This site on large ribosomal subunit protein uL18 sets a mixed chemical problem: hydrophobic side chains and strand backbone lie among arginines, lysines and acidic residues, so a binder must cover nonpolar surface while accommodating the charges around it. The binder here is a nanobody (VHH). All structures and outcomes come from a predictive model, and real binding may differ.

Target sequence: MGQKDNAARRQKIKLRSKVRSQGTAERPRLCVFRSVSEIYAQLIDDVNGATLLAVSSMAKENKELKGTKTEVSYTIGKQIGEKARAQGIEQVIFDRNGFRYHGRVKALADGAREAGLVF

Starting nanobody: QVQLVESGGGVVQPGRSLRLSCAASGFTDGIDWSGWYRQAPGKQRELVASIDLDDGSTNYADSVKGRFTISRDNSKNTMYLQMNSLKPEDTAVYYCATSKEIGKYLIAYWGQGTQVTVSS

Backbone model:
């Protein structure tokens, strides 16, 4: 049961990617997820189906972050940007993941750019 | 494709000013953010200044606040960086970049860079 999930998931991604750019190891996709209380960012290599990096406001290292949700989002963006740069990643494709580019999503993007990511 | 052409770089003495320009051409629909990055010798590239093209808000690196001003001429697809009170530490290649919205993605385009050298 569940044996073909990877193949079906790749086909869904391919079908849904009609207007999207695919992340690569050299230029990964910076994908943002947010809920009411938390924000997450991932760097994804779509070619190999791998998550290269992930940072979350719920992670142990971030549980004591202070400030507004927007300020926390900026910090999360800066963290994933710094980690990406340490691995030699300089350019990304920023994926809003259906969220509007304002508020917390925009703050995360600002932090990632402050860390030196280009998008 | 978006093409970006920087101009205005050069060699200046400390305390002087330069104004960089970045002209955008090509398929410029959907550009919603522009910025200036710089890369000094032996250093990683850093964001210097940016402008949100929807609401006009700006951001600056701490090292340039109060000295640099980013602005845009909306009618000409041209962005500027006014650099006042230049210091030797500002020596770098300066690159303009734009972010273009394509579907749900933001994708950057770059200029070739313009050298700014501040030396006595």
């Amino acid at each position: 049961m569940g044996q073909k999930d990877n193949a079906a998931r790749r086909q869904k991604i391919k079908l849904r990617s009609k207007v999207r750019s695919q992340g690569t190891a050299e230029r990964p996709r910076l994908c943002v997820f947010r809920s009411v209380s938390e924000i997450y960012a991932q760097l994804i290599d779509d070619v190999n189906g791998a998550t290269l990096l992930a940072v979350s406001s719920m992670a142990k290292e971030n549980k004591e972050l202070k400030g507004t949700k927007t300020e926390v989002s900026y910090t999360i963006g800066k963290q994933i940007g710094e980690k990406a740069r340490a691995q030699g990643i300089e350019q990304v494709i920023f994926d809003r993941n259906g969220f509007r580019y304002h508020g917390r999503v925009k703050a995360l993007a600002d932090g990632a750019r402050e860390a030196g990511l280009v998008f | 494709q978006v093409q970006l052409v920087e101009s205005g770089g050069g060699v200046v003495q400390p305390g002087r000013s330069l104004r960089l320009s970045c002209a955008a051409s090509g398929f410029t629909d959907g550009i919603d953010w522009s910025g200036w990055y710089r890369q000094a010798p032996g250093k990683q590239r850093e964001l210097v200044a940016s402008i949100d093209l929807d609401d006009g808000s700006t951001n600056y690196a701490d090292s340039v606040k109060g000295r640099f001003t980013i602005s845009r001429d909306n009618s000409k697809n041209t962005m500027y960086l006014q650099m006042n009170s230049l210091k030797p530490e500002d020596t770098a290649v300066y690159y303009c970049a734009t972010s273009k919205e394509i579907g749900k993605y933001l994708i950057a385009y770059w200029g070739q860079g313009t050298q700014v050298t501040v030396s006595s």

Numbering runs sequentially along each chain, with no antibody scheme. At the start, the binder's CDR3 lies along target residues I93 to R96, while its framework meets the target's R85, R113, L117 and V118. Each variant is made from the baseline, the best design up to that point, and compared with it.

S34->D, in CDR1, ranks better and becomes the baseline. Serine has no stable partner, whereas aspartate forms a salt bridge with target R113 and a hydrogen bond to target Y101. These plausibly outweigh the nearby negative charge of target D110. The nanobody also repositions: its Y37 moves from the target's L117 backbone to R113, and its D52 loses a salt bridge to target K106.

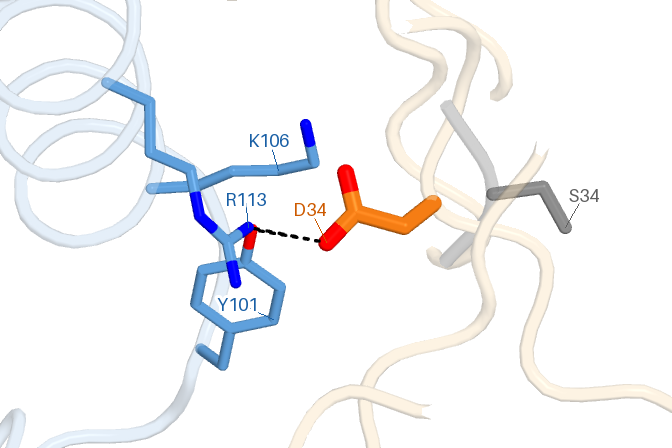
S34->D with the old binder laid onto the new pose, showing the old side chain in gray, the new one in orange, and target Y101, K106 and R113 in blue. Here and below, any dashes link polar atoms that lie close in one sampled model; the discussion ignores those that don't recur across predictions.

L106->F, in CDR3, is predicted to be severely damaging. Leucine shares a backbone hydrogen bond with target F94 and nestles among the target's F94, R96, Y101 and F119. With phenylalanine, the model cannot place the binder reliably. Both side chains are hydrophobic, which suggests that size and shape also matter here.

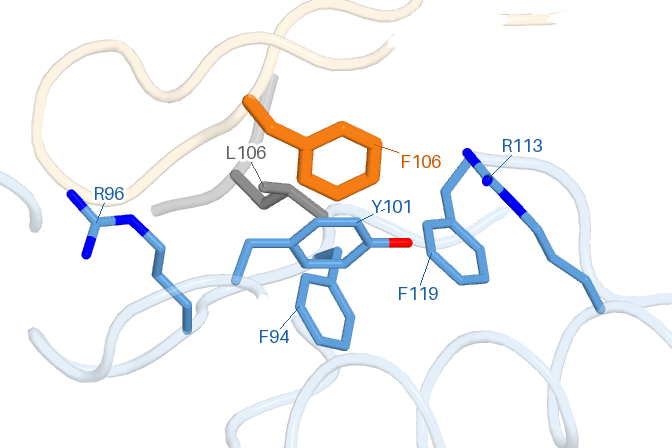
L106->F among target F94, R96, Y101, R113 and F119.

With K104->N, in CDR3, predicted affinity decreases. Lysine makes a salt bridge to target D95, though it sits near the like charge of target R29. Asparagine keeps the backbone pairing with target R96 and bonds to the backbone of target G98, but the salt bridge goes, as does the backbone bond between binder L106 and target F94. In this setting the losses seem to dominate.

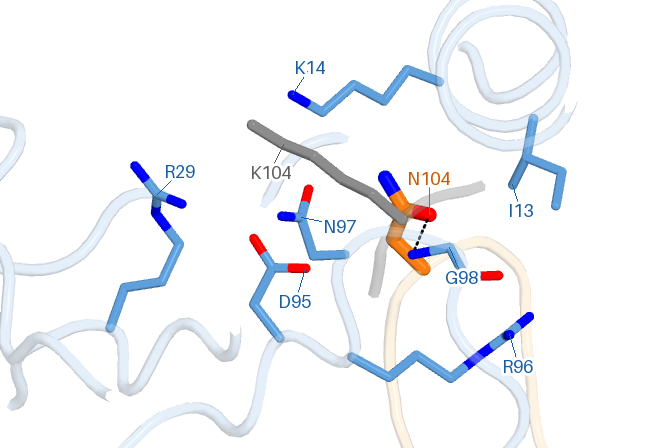
K104->N near target R29, D95, R96 and G98.

E101->V, also in CDR3, ranks far worse. The binder's glutamate forms salt bridges with target R96 and R100 and accepts a hydrogen bond from the backbone of target Y101. A valine side chain can do neither, which may be why this variant has no dependable binding geometry.

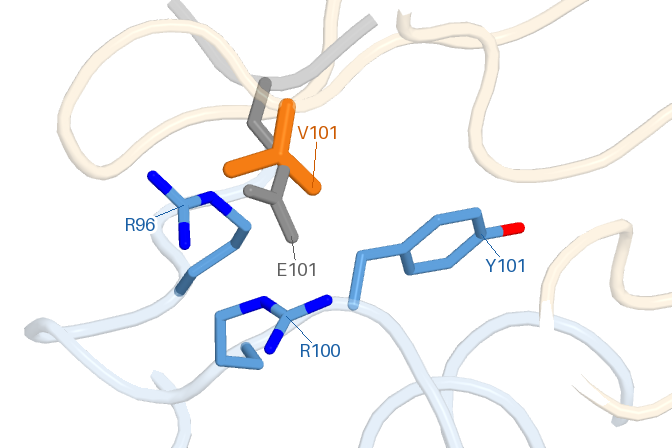
E101->V laid onto the earlier pose, with target R96, R100 and Y101.

A108->G, in CDR3, is predicted to be advantageous and is carried forward. Both residues only graze target R113 and F119, so local contacts do not explain the gain. Elsewhere, binder T28, S99 and I102 pick up target Q11, R113 and R16 respectively, while binder Q44 and N59 lose contacts. Removing the methyl group may let the loop settle differently.

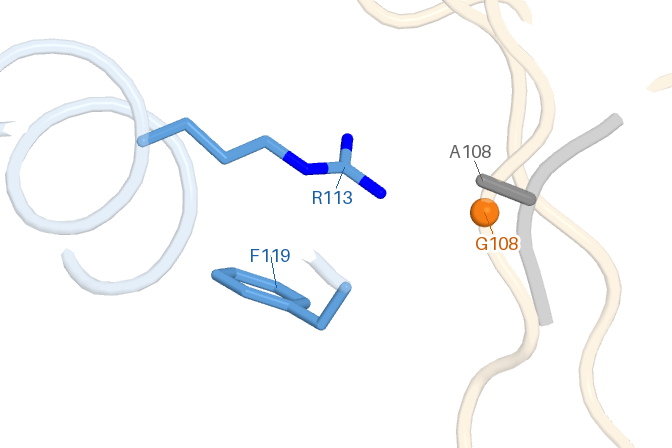
A108->G beside target R113 and F119.

Y109->G, at the next position, is predicted to be tolerated, with no clear change in rank, and the baseline keeps tyrosine. The ring only brushes target L15, and glycine is just as marginal against target R113. Some contacts change elsewhere, but this large side chain appears to contribute little to the interface.

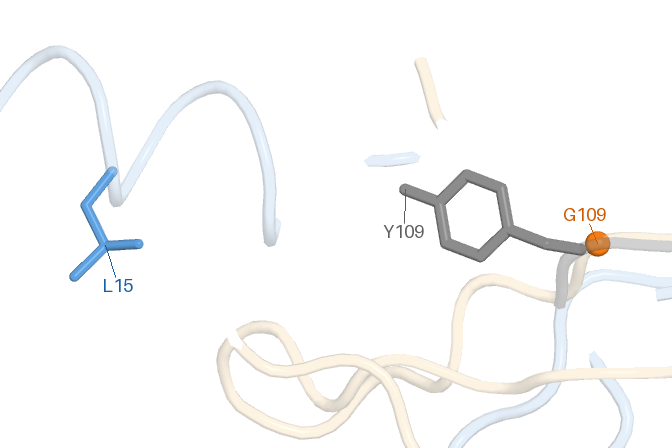
Y109->G near target L15.

Predicted affinity decreases sharply with L106->D. Leucine's packing against target F94, R96, Y101 and F119 gives way to a complex too uncertain to interpret. A likely reason is the cost of stripping water from a carboxylate in largely aromatic surroundings, on top of the lost hydrophobic contact.

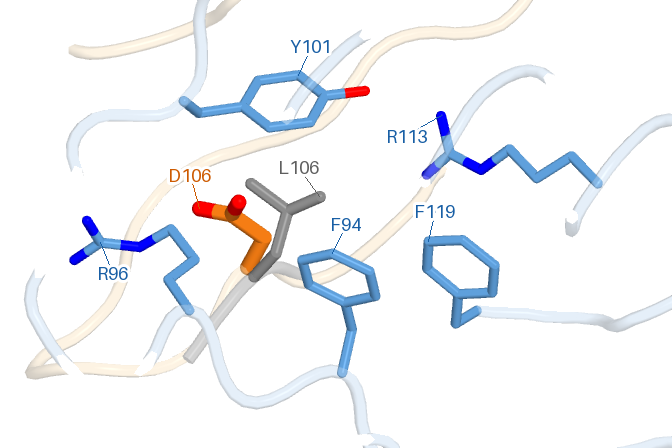
L106->D laid onto the earlier pose, among target F94, R96, Y101 and F119.

D54->T in CDR2, together with K104->N, is superior by the score, and both mutations join the baseline. Threonine stays against target H102 but gives up aspartate's salt bridge to target R100. Asparagine again trades the salt bridge with target D95 for a bond to the target's G98 backbone, and now also rests against target I13, S17 and N97. Binder Y105 gains contact with target S17.

Because K104->N alone ranks worse on an earlier baseline, its value may depend on context. D54->T is never tested alone and the background now includes binder G108, so neither mutation can be given the credit.

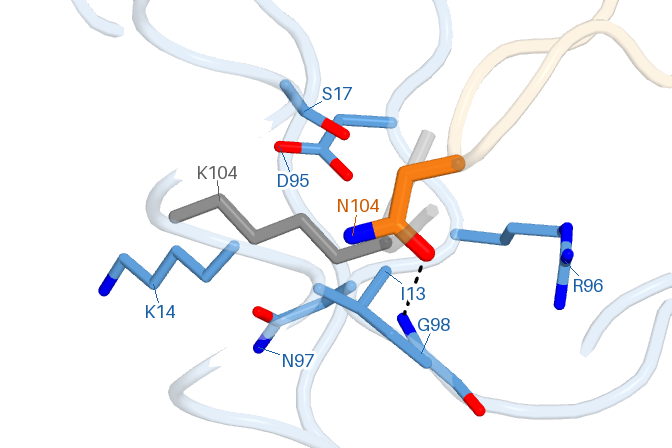
K104->N with target I13, S17, D95, R96, N97 and G98.

The CDR3 pair E101->D and Y105->I ranks about level with the baseline and is not adopted. The shorter acid preserves the salt bridge to target R96. Isoleucine still covers target S21, I93 and D95, though it lacks tyrosine's hydrogen bonds to the target backbone at S17 and S21 and its packing against S17 and R29. Retaining the charge at one position and nonpolar bulk at the other appears sufficient.

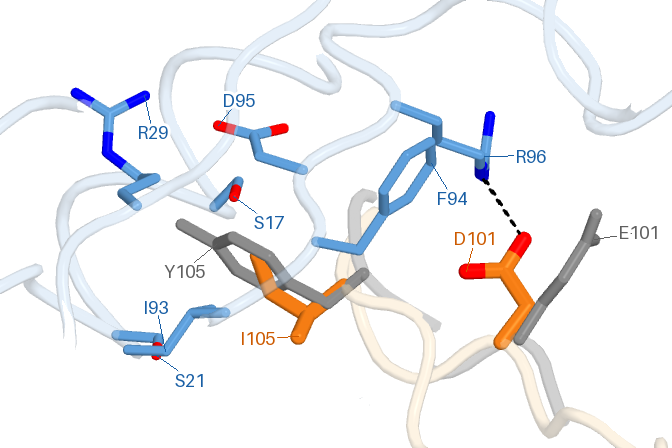
Y105->I and E101->D with target S17, S21, I93, D95 and R96.

G108->F is far inferior by the score. Glycine sits at the edge of contact with target R113 and F119, and the phenylalanine variant cannot be docked with confidence. Sparse contact need not mean spare room: the ring may crowd the interface or disturb the loop's conformation.

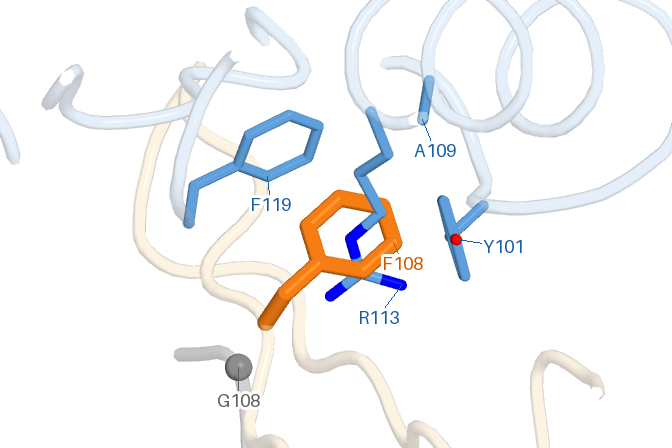
G108->F laid onto the earlier pose, near target Y101, A109, R113 and F119.

Combining Y105->T with L106->F ranks far worse. Threonine touches target S21, I93, F94 and D95 but loses tyrosine's hydrogen bonds and its reach to target S17 and R29. Phenylalanine retains leucine's contacts with target F94 and Y101, so these reveal no penalty. L106->F is still a suspect, given its earlier result alone, but the share due to each mutation is unknown.

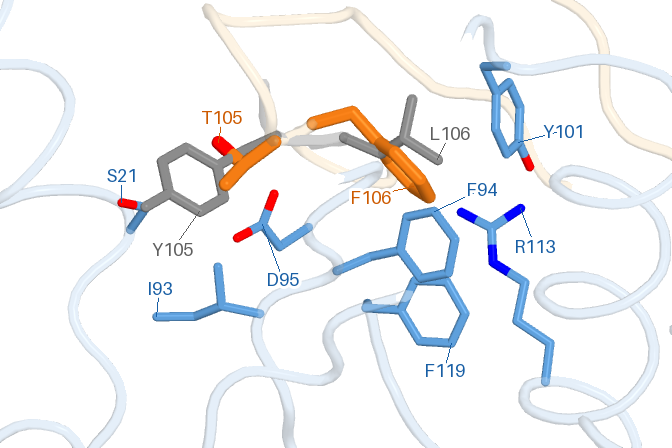
Y105->T and L106->F against target S21, I93, F94, D95 and Y101.

Y105->D is predicted to be highly damaging. Tyrosine spans the target from S17 and S21 to R29, I93 and D95, whereas aspartate yields no trustworthy placement. It presumably removes much of that packing while bringing a negative charge close to target D95.

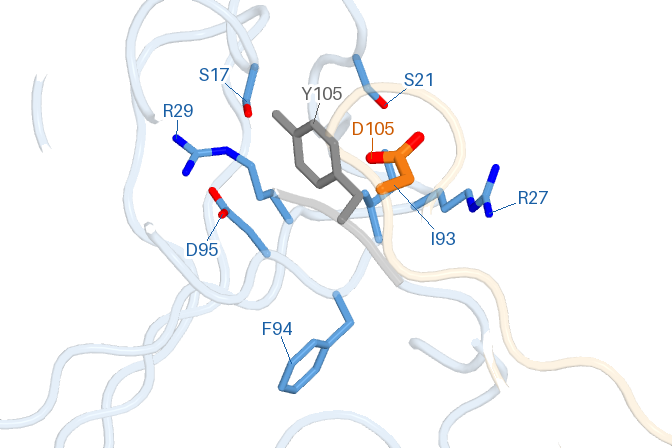
Y105->D laid onto the earlier pose, with target S17, S21, R29, I93 and D95.

For D52->W, in CDR2, predicted affinity decreases. Aspartate lies against target H102 and K106 and bonds to the backbone of target G103. Tryptophan contacts target Y101 and K106 and bonds to target D110, but the nanobody moves, and its D34 loses its hold on target Y101 and K106. New contacts from binder W33 and Y37 apparently do not repay the cost of accommodating the indole.

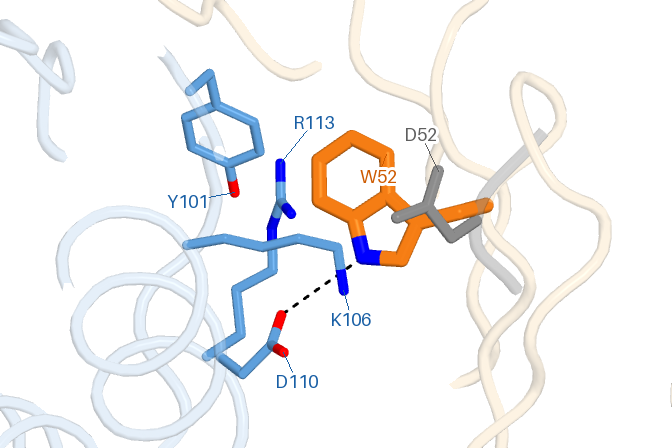
D52->W with the old binder laid onto the new pose, near target Y101, K106, D110 and R113.

G108->L ranks much worse than the baseline. Leucine makes fuller contact with target F119 than glycine does, but the binder is displaced, and its D34, Y37 and R45 lose contacts with target Y101, E114 and R113 respectively. Taken with alanine and phenylalanine, this suggests that bulk here interferes with the fit of the wider interface.

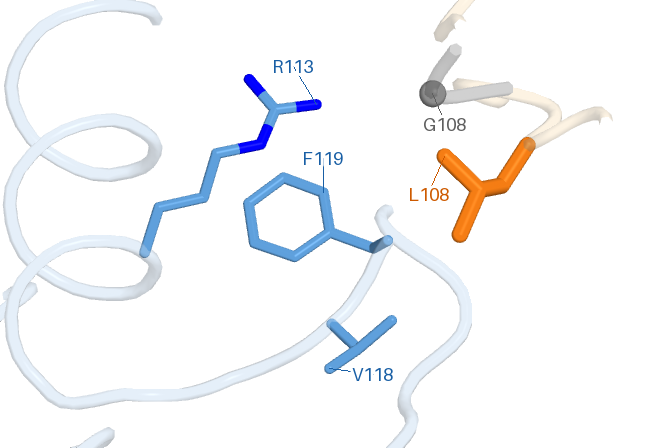
G108->L beside target R113, V118 and F119.

S50->T in CDR2, paired with Y105->A, is inferior by the score. Threonine presses against target D110, which serine hardly reaches. Alanine reduces tyrosine's broad packing and hydrogen bonding to faint contact with target S21, I93 and F94. That loss is a plausible cause, although the two mutations are not separated.

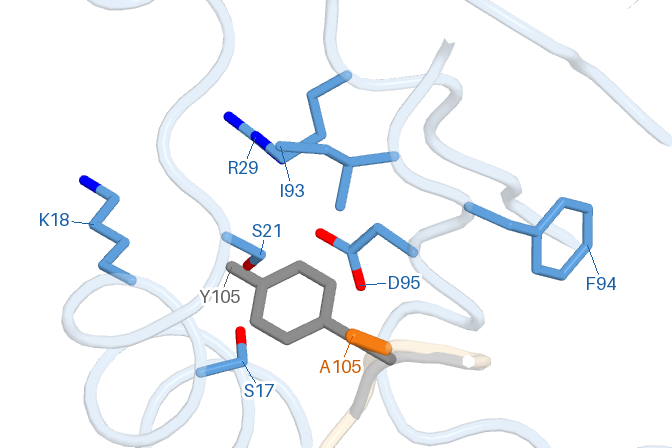
Y105->A with target S17, S21, R29, I93, F94 and D95.

With L106->W, predicted affinity decreases steeply. Leucine fits against target F94 and Y101, while the tryptophan variant has no convincing bound arrangement. Along with phenylalanine and aspartate, it points to a site that suits a medium-sized aliphatic side chain.

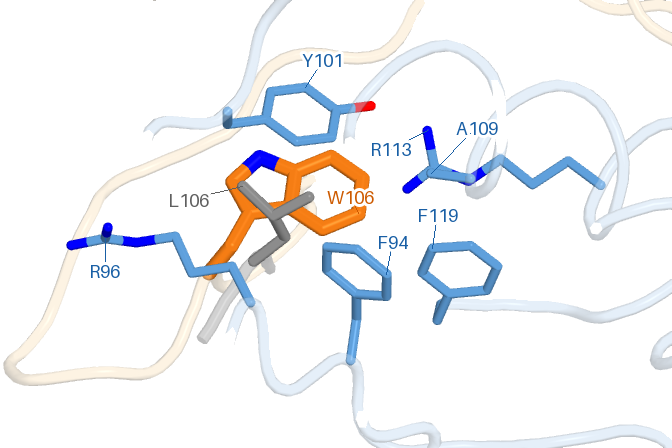
L106->W among target F94, R96, Y101, A109, R113 and F119.

The best design overall carries S34->D, D54->T, K104->N and A108->G. It ranks far better than the start, and its interface is predicted with moderate confidence.

Final nanobody: QVQLVESGGGVVQPGRSLRLSCAASGFTDGIDWDGWYRQAPGKQRELVASIDLTDGSTNYADSVKGRFTISRDNSKNTMYLQMNSLKPEDTAVYYCATSKEIGNYLIGYWGQGTQVTVSS

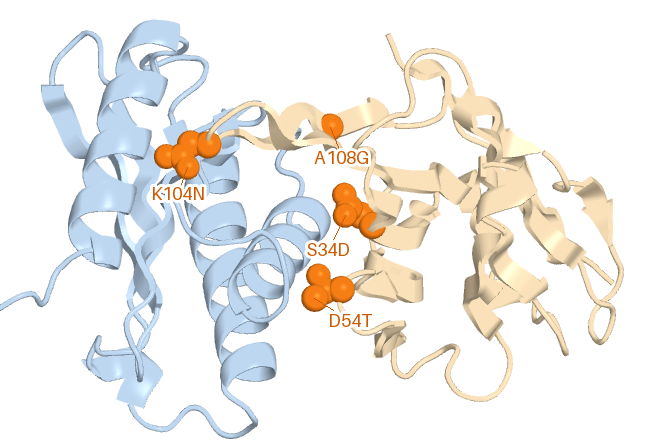
The whole final complex, with the target in pale blue, the binder in pale orange, and side chains that differ from the start as orange spheres.

Against this target, the predictions favor a CDR3 that pairs its backbone with target F94 and R96, through binder positions 106 and 104. Leucine is preferred at binder 106, against target F94 and Y101. Binder 105 calls for a sizeable, largely nonpolar side chain over target S21, I93 and D95, and binder 101 for an acid facing target R96. Tyrosine and glutamate serve, and isoleucine and aspartate together do about as well. Glycine is favored at binder 108, while the side chain at 109 seems dispensable.

Outside CDR3, the predictions favor aspartate at binder 34, engaging target R113 and Y101, supported by framework contacts from Y37, R45, L47 and W110 around target R113 and E114. Binder T54 and N104 are supported only as a pair. The binder changes to avoid are aromatic rings or an acid at 106, an acid and probably small residues at 105, replacing the acid at 101 with a nonpolar residue, and bulk at 108 or 52, where a new local contact can come at the expense of contacts across the interface.